A helix-borne tryptophan was the most distinctive residue of the site studied on the target, a bacterial methylated-DNA--protein-cysteine methyltransferase. The structures described here were predicted, and every binding outcome was inferred from them rather than measured.

Target sequence: MKTGSAPCTIYFRSPIGPVRLMGTESSLTALDFIEKMGTDDTPNPPAVLKETYAQLDGYFKGHRTVFSLPLAPEGTEFQQKVWRELKKIPFGQTAAYGDIARAMGRPKAYRAVGGANNKNPISIIIPCHRIVGSDKTLTGYGGGLWRKAWLLKHEKIKIVDDRILS

Starting minibinder, 75 residues: MPKEELRKLFEELKKYLPDDYIDFLFHFVNKNKVEQAIEFIEFLILWYGDNPKAQEILKKALEIAKKFREELKKQ

A model of the two together, with the target as the first chain:
Amino acid sequence: MKTGSAPCTIYFRSPIGPVRLMGTESSLTALDFIEKMGTDDTPNPPAVLKETYAQLDGYFKGHRTVFSLPLAPEGTEFQQKVWRELKKIPFGQTAAYGDIARAMGRPKAYRAVGGANNKNPISIIIPCHRIVGSDKTLTGYGGGLWRKAWLLKHEKIKIVDDRILS
Amino acid sequence: MPKEELRKLFEELKKYLPDDYIDFLFHFVNKNKVEQAIEFIEFLILWYGDNPKAQEILKKALEIAKKFREELKKQ
Repeated sequence: MKTGSAPCTIYFRSPIGPVRLMGTESSLTALDFIEKMGTDDTPNPPAVLKETYAQLDGYFKGHRTVFSLPLAPEGTEFQQKVWRELKKIPFGQTAAYGDIARAMGRPKAYRAVGGANNKNPISIIIPCHRIVGSDKTLTGYGGGLWRKAWLLKHEKIKIVDDRILS
Repeated sequence: MPKEELRKLFEELKKYLPDDYIDFLFHFVNKNKVEQAIEFIEFLILWYGDNPKAQEILKKALEIAKKFREELKKQ
């Protein structure tokens, strides 16, 4: 078998748009917001994708606040470190880019942390929506700021004028 | 006027869209978050593609939201 075999794919219809889930037999590799539901679902998808689907369903229904899934996001060593720190931000809480940079031992790297946050291949589960500016403003999100606002409200974080309430 | 026109259209949309979506439409317009409003309306146009009544209202709303964006740029 050559490298780059076709990944397994399934789709999830979320309240904020269609989601594509991609993974291997052992790990989730991508969770993306897409414009239209796909029609090319992998038959008999791997257990990890079925479990991801179930956990996302629980999250959107308000029953789940913690994801327990094997993740294998592709990225540089720096990106991987950022994503591991993002995973530590609990449901209903936020952090600033500078907090992540300090946690990594690189307190001046906050702009690079922002870049890695925007390249997050597994939205929601690696909770890049929980990163806000140091002044608590909403900042960029790969799925659009309206989705970020929705996710934060869903997690019971109050937002006024693009700022979270402390 | 575009802001008030949008609110009237969002009231009509209550017949077709769930309360959560309506709340976000009002939120974005009431807070002058016009780019988020436009993006969300564009999503809804796709999401409700099989509902011609909702489609008609959403397309009018998109047109008016783009006018609102232009008015806000002049401030």

That tryptophan, Trp146, lay against Phe28, Phe40 and Phe43 from the binder's second and third helices. Binder Phe24 rested on target Ala149, Trp150 and Lys153, while binder Tyr21, Phe43 and Trp47 met the target's stretch from Arg13 to Pro18. Binder Lys31 and Lys33 formed salt bridges with target Asp161 and Asp162. Each mutant was made from, and compared with, the best design so far, called the working design.

## Position 43

The change to alanine in place of Phe43 was predicted to help binding greatly. On the third helix, the phenylalanine had touched target Ile16, Gly17 and Trp146, whereas alanine reached only Ile16. The binder shifted, bringing its Asp20 and Asp23 to target Lys153 and letting its Glu39 hydrogen-bond to Trp146. In exchange, binder Tyr21 lost a hydrogen bond to the backbone of target Pro15, and binder Trp47 left target Gly17 and Pro18. The bulky ring had probably obstructed a better fit. This mutant became the working design.

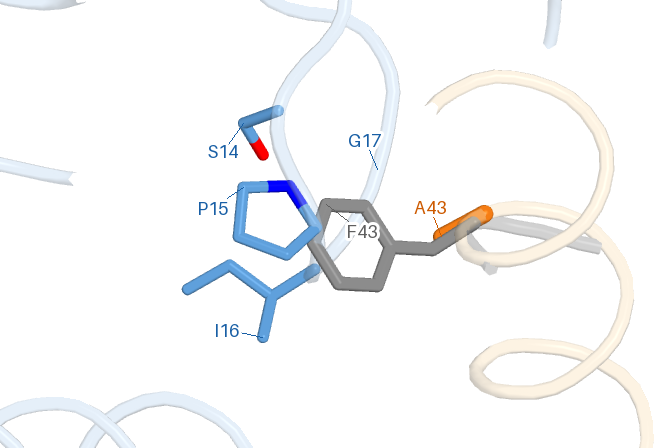
Alanine (orange) in place of Phe43 (gray), with the old binder laid onto the new pose beside target Ser14 to Gly17 (blue). Each close-up shows one of several predicted models, with close polar atoms joined by dashes; the description keeps to bonds found in a majority of the models.

## Position 27

The mutant with tyrosine in place of His27 was predicted to bind the target worse. The second-helix histidine had made no stable contact, and tyrosine only grazed target Asp161 and Asp162. These contacts did not explain the decline, and the mutation was set aside.

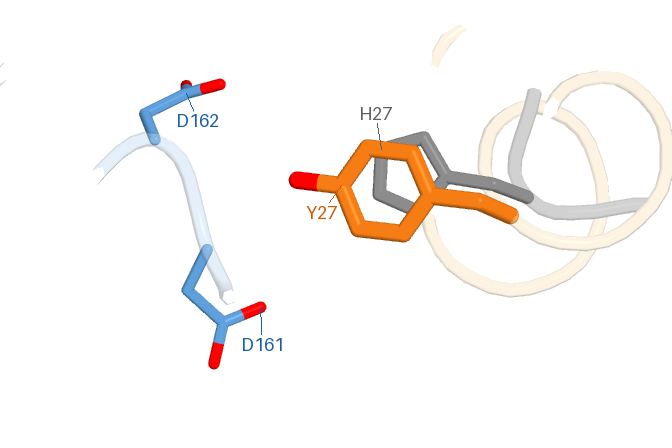
Tyrosine in place of His27, with target Asp161 and Asp162.

## Positions 31 and 47

Arginine in place of Lys31 and tyrosine in place of Trp47 left predicted binding about as it was. Arginine formed a salt bridge with target Asp161, which the lysine now only brushed. Tyrosine kept the tryptophan's contacts with target Arg13, Ser14 and Pro15 but not Phe60 or Lys61, and binder Asp20 and Asp23 left target Lys153. Gains and losses may have cancelled, and the working design stood.

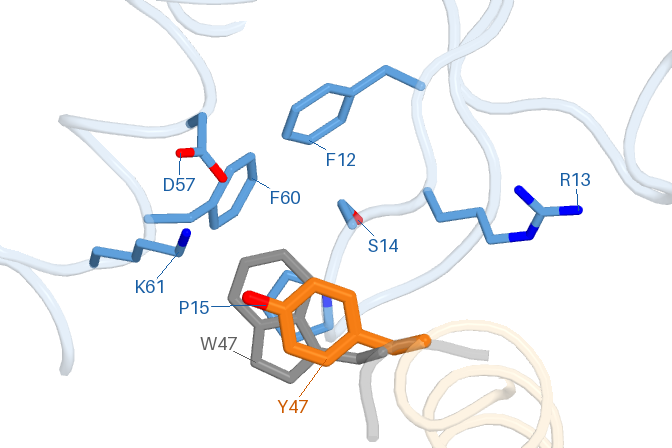
Tyrosine in place of Trp47, with target Arg13 to Pro15, Phe60 and Lys61.

## Position 40

The change to valine in place of Phe40 was predicted to hurt binding severely. The third-helix phenylalanine had spanned target Trp146 and Trp150, but valine reached only Trp146. Binder Gln36 also lost Trp146, and binder Asp20 and Asp23 lost target Lys153. A short, branched side chain apparently could not cover both indole rings, and Phe40 was retained.

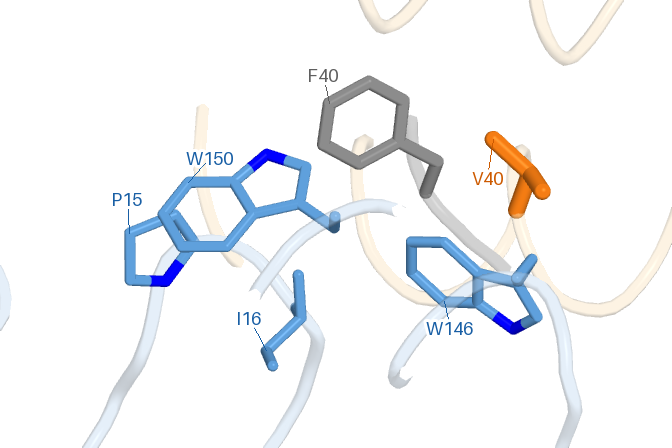
Valine in place of Phe40, with target Pro15, Ile16, Trp146 and Trp150.

## Positions 46 and 47

With glutamate in place of Leu46 and tyrosine in place of Trp47, the mutant was expected to bind worse. A salt bridge to target Arg13 replaced the leucine's packing there, and tyrosine again gave up target Phe60 and Lys61. Because that tyrosine had been tolerated earlier, glutamate was the likelier cause, although it was not tested alone. An exposed ion pair may repay little of the cost of removing water from its charges. Neither mutation was adopted.

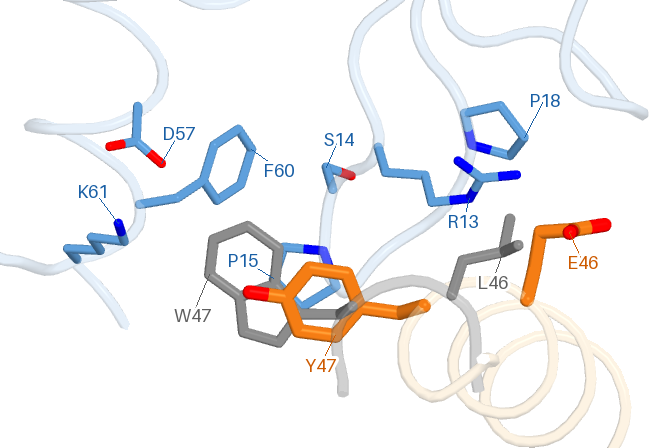
Glutamate in place of Leu46 and tyrosine in place of Trp47, with target Arg13, Pro15, Pro18 and Phe60.

## Positions 24 and 39

Isoleucine in place of Phe24 and arginine in place of Glu39 weakened modelled binding. Isoleucine still met target Ala149, Trp150 and Lys153. Arginine paired with target Glu35 and stayed against Trp146, but lacked the glutamate's hydrogen bond to that tryptophan and its salt bridge to target Arg147. Either the lost aromatic face or the reversed charge could have been responsible, and both mutations were discarded.

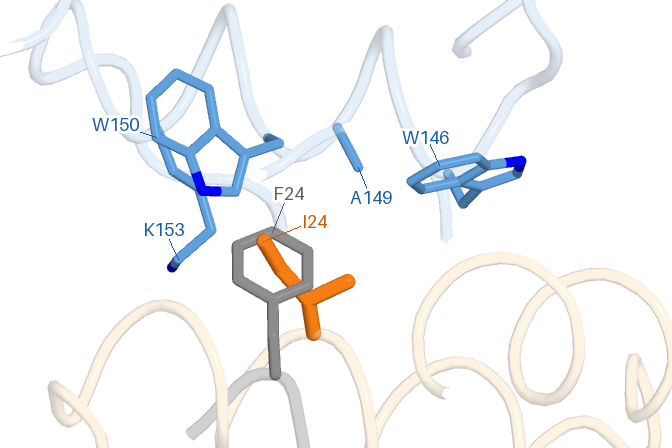
Isoleucine in place of Phe24, with target Trp146, Ala149, Trp150 and Lys153.

## Positions 20, 39 and 49

The combination of glutamate in place of Asp20, glutamine in place of Glu39 and lysine in place of Gly49 was predicted to hurt binding. Binder residue 20 exchanged target Lys153 for a glancing contact with Lys156. Glutamine kept the hydrogen bond to target Trp146 but lost the salt bridge to Arg147. In a binder loop, lysine skimmed target Arg13 where glycine had made no lasting contact. Like charges or the loss of glycine's backbone freedom may have contributed, but the effects could not be separated. The working design was unchanged.

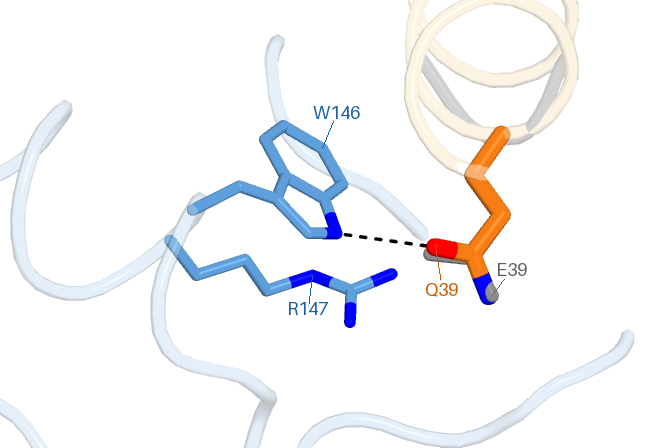
Glutamine in place of Glu39, with target Trp146 and Arg147.

## Positions 20, 31 and 36

The mutant carrying glutamate in place of Asp20, arginine in place of Lys31 and glycine in place of Gln36 was computed to bind far worse. Glutamate moved from target Lys153 to a hydrogen bond with His154, and arginine paired with target Asp161. Glycine, however, all but removed the glutamine's packing against target Trp146, and it also tends to destabilize helices. It was a plausible cause, though not an isolated one. None of the three was carried forward.

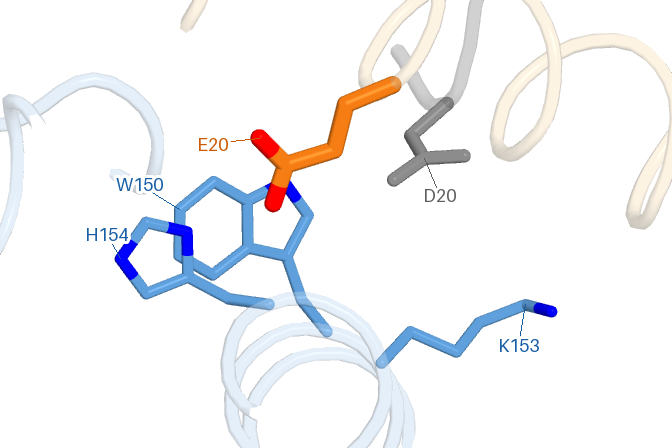
Glutamate in place of Asp20, with target Trp150, Lys153 and His154.

## Position 21

Histidine in place of Tyr21 sharply weakened predicted binding. From the second helix, tyrosine had touched both target Pro15 and Trp150, whereas histidine kept only Trp150. The smaller, more polar ring seemed unable to link the target's loop and helix, so Tyr21 stayed.

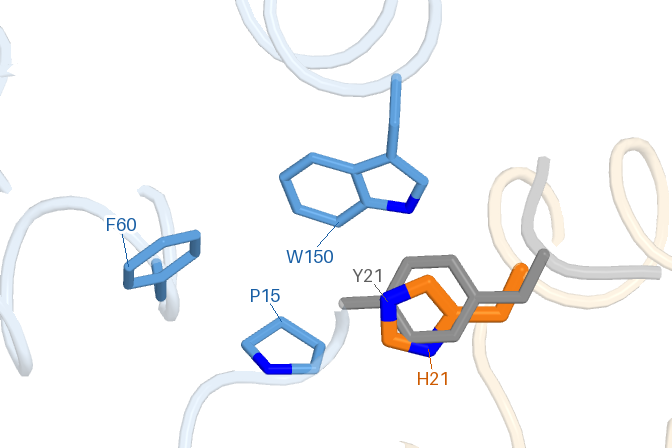
Histidine in place of Tyr21, with target Pro15, Phe60 and Trp150.

## Position 44

The change to phenylalanine in place of Leu44 was expected to hurt binding greatly. The third-helix leucine had made only marginal contact with target Pro15, yet the mutant could not be placed reliably on the target. The larger ring may have crowded the interface or the binder's own core, but there were no dependable contacts to judge by. Leu44 was kept.

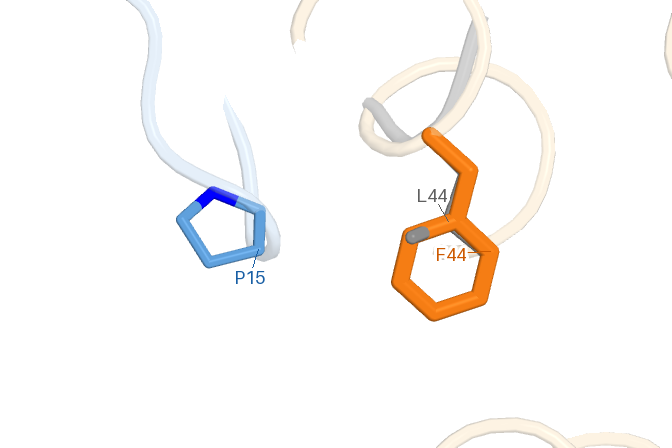
Phenylalanine in place of Leu44, laid onto the earlier design's pose beside target Pro15.

## Position 47

With phenylalanine in place of Trp47, the mutant was predicted to bind about the same. The smaller ring held target Arg13, Ser14 and Pro15 while releasing Phe60 and Lys61, which suggested that the tryptophan's extra reach was dispensable. The working design was not replaced.

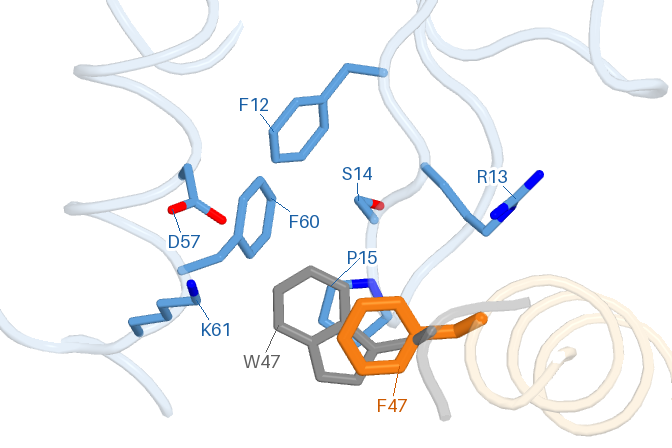
Phenylalanine in place of Trp47, with target Arg13 to Pro15, Phe60 and Lys61.

## Glutamine at 39, tyrosine at 47

Glutamine in place of Glu39 and tyrosine in place of Trp47 left computed binding essentially unchanged. Tyrosine covered target Arg13 to Pro15, and glutamine preserved the hydrogen bond to target Trp146 without the salt bridge to Arg147. An amide, like a carboxylate, can accept a hydrogen bond from indole, so the charge appeared unnecessary. The pair was not adopted here.

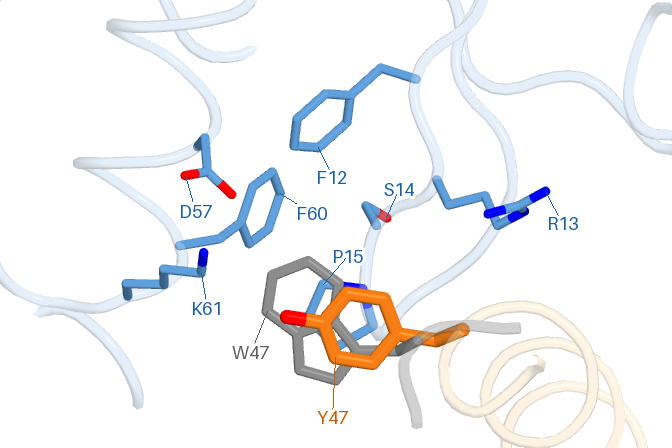
Tyrosine in place of Trp47, with target Phe12 to Pro15, Asp57, Phe60 and Lys61.

## Tyrosine at 39, leucine at 47

The change to tyrosine in place of Glu39 and leucine in place of Trp47 was predicted to hurt binding severely. The original residues had engaged target Trp146 and Arg147 and the region around target Pro15, respectively, but the mutant gave no trustworthy arrangement to compare. Added bulk at 39 or the missing ring at 47 might have been responsible, and both mutations were dropped.

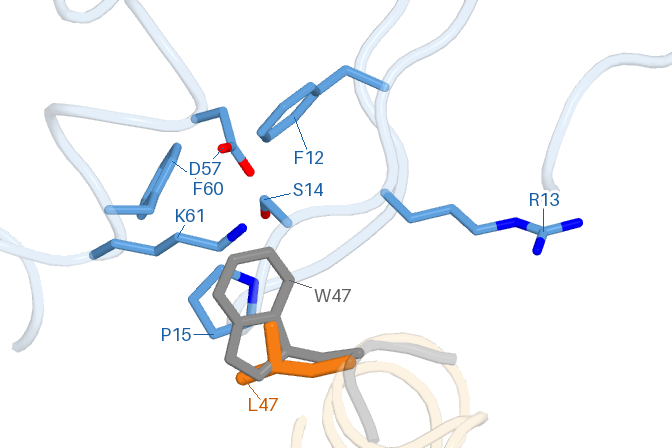
Leucine in place of Trp47, laid onto the earlier design's pose with target Arg13 to Pro15, Phe60 and Lys61.

## Positions 28, 39 and 47

The mutant with leucine in place of Phe28, glutamine in place of Glu39 and tyrosine in place of Trp47 was predicted to bind better. Glutamine and tyrosine made the same contacts as when paired before, and that pair had been neutral, so the gain in this background pointed to leucine. Yet leucine, on the second helix, gave up the phenylalanine's contact with target Trp146 and made no steady one of its own. Removing the ring may have let the binder settle, as its Leu46 now formed a backbone hydrogen bond with target Arg13. All three mutations entered the working design.

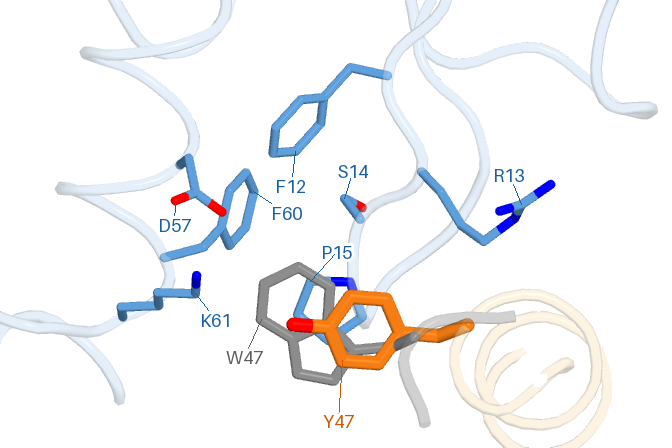
Tyrosine in place of Trp47, with target Arg13, Ser14, Pro15, Phe60 and Lys61.

## Positions 20 and 27

Glutamate in place of Asp20 and tyrosine in place of His27 strengthened predicted binding. Neither original residue had a persistent target contact in the working design. The longer glutamate hydrogen-bonded to target His154, and tyrosine lay against target Lys153. Both mutations had appeared in poorer mutants, the tyrosine on its own, so their value probably depended on each other or on the surrounding residues. Both were kept.

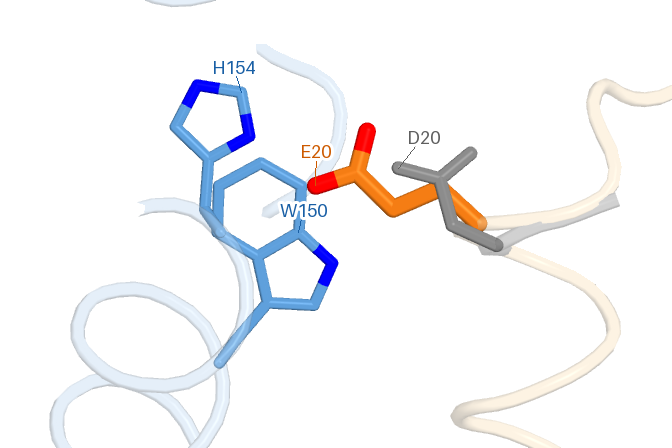
Glutamate in place of Asp20, with target Trp150 and His154.

## The final design and the target's preferences

This last mutant was the best overall, with a confidently modelled interface and far better predicted binding than the start. It carried Glu20, Tyr27, Leu28, Gln39, Ala43 and Tyr47.

Final sequence: MPKEELRKLFEELKKYLPDEYIDFLFYLVNKNKVEQAIQFIEALILYYGDNPKAQEILKKALEIAKKFREELKKQ

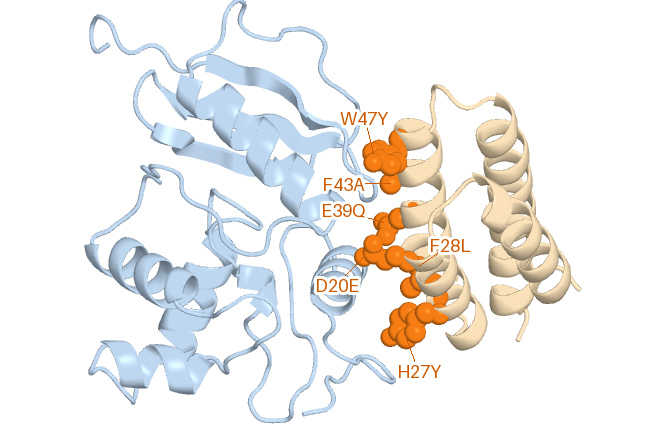
The final complex, with the target pale blue, the binder pale orange and side chains that differ from the start as orange spheres.

The predictions favored large aromatic residues at binder positions 21 and 40, covering target Pro15, Ile16, Trp146 and Trp150. Less certainly, they favored Phe24 and Gln36 alongside them. Binder position 39 suited a hydrogen-bond acceptor for target Trp146, position 47 accepted any of three aromatic rings, and leucine seemed preferable to glutamate at 46. At the rim, binder Glu20 and Tyr27 met target His154 and Lys153, while binder Lys31 and Lys33 paired with target Asp161 and Asp162.

The predictions also favored less bulk near the aromatic core, with alanine at 43 and leucine at 28 and 44 each preferred to phenylalanine. They argued against shrinking the side chains at 21 or 40, and against counting on a new salt bridge to make up for lost packing.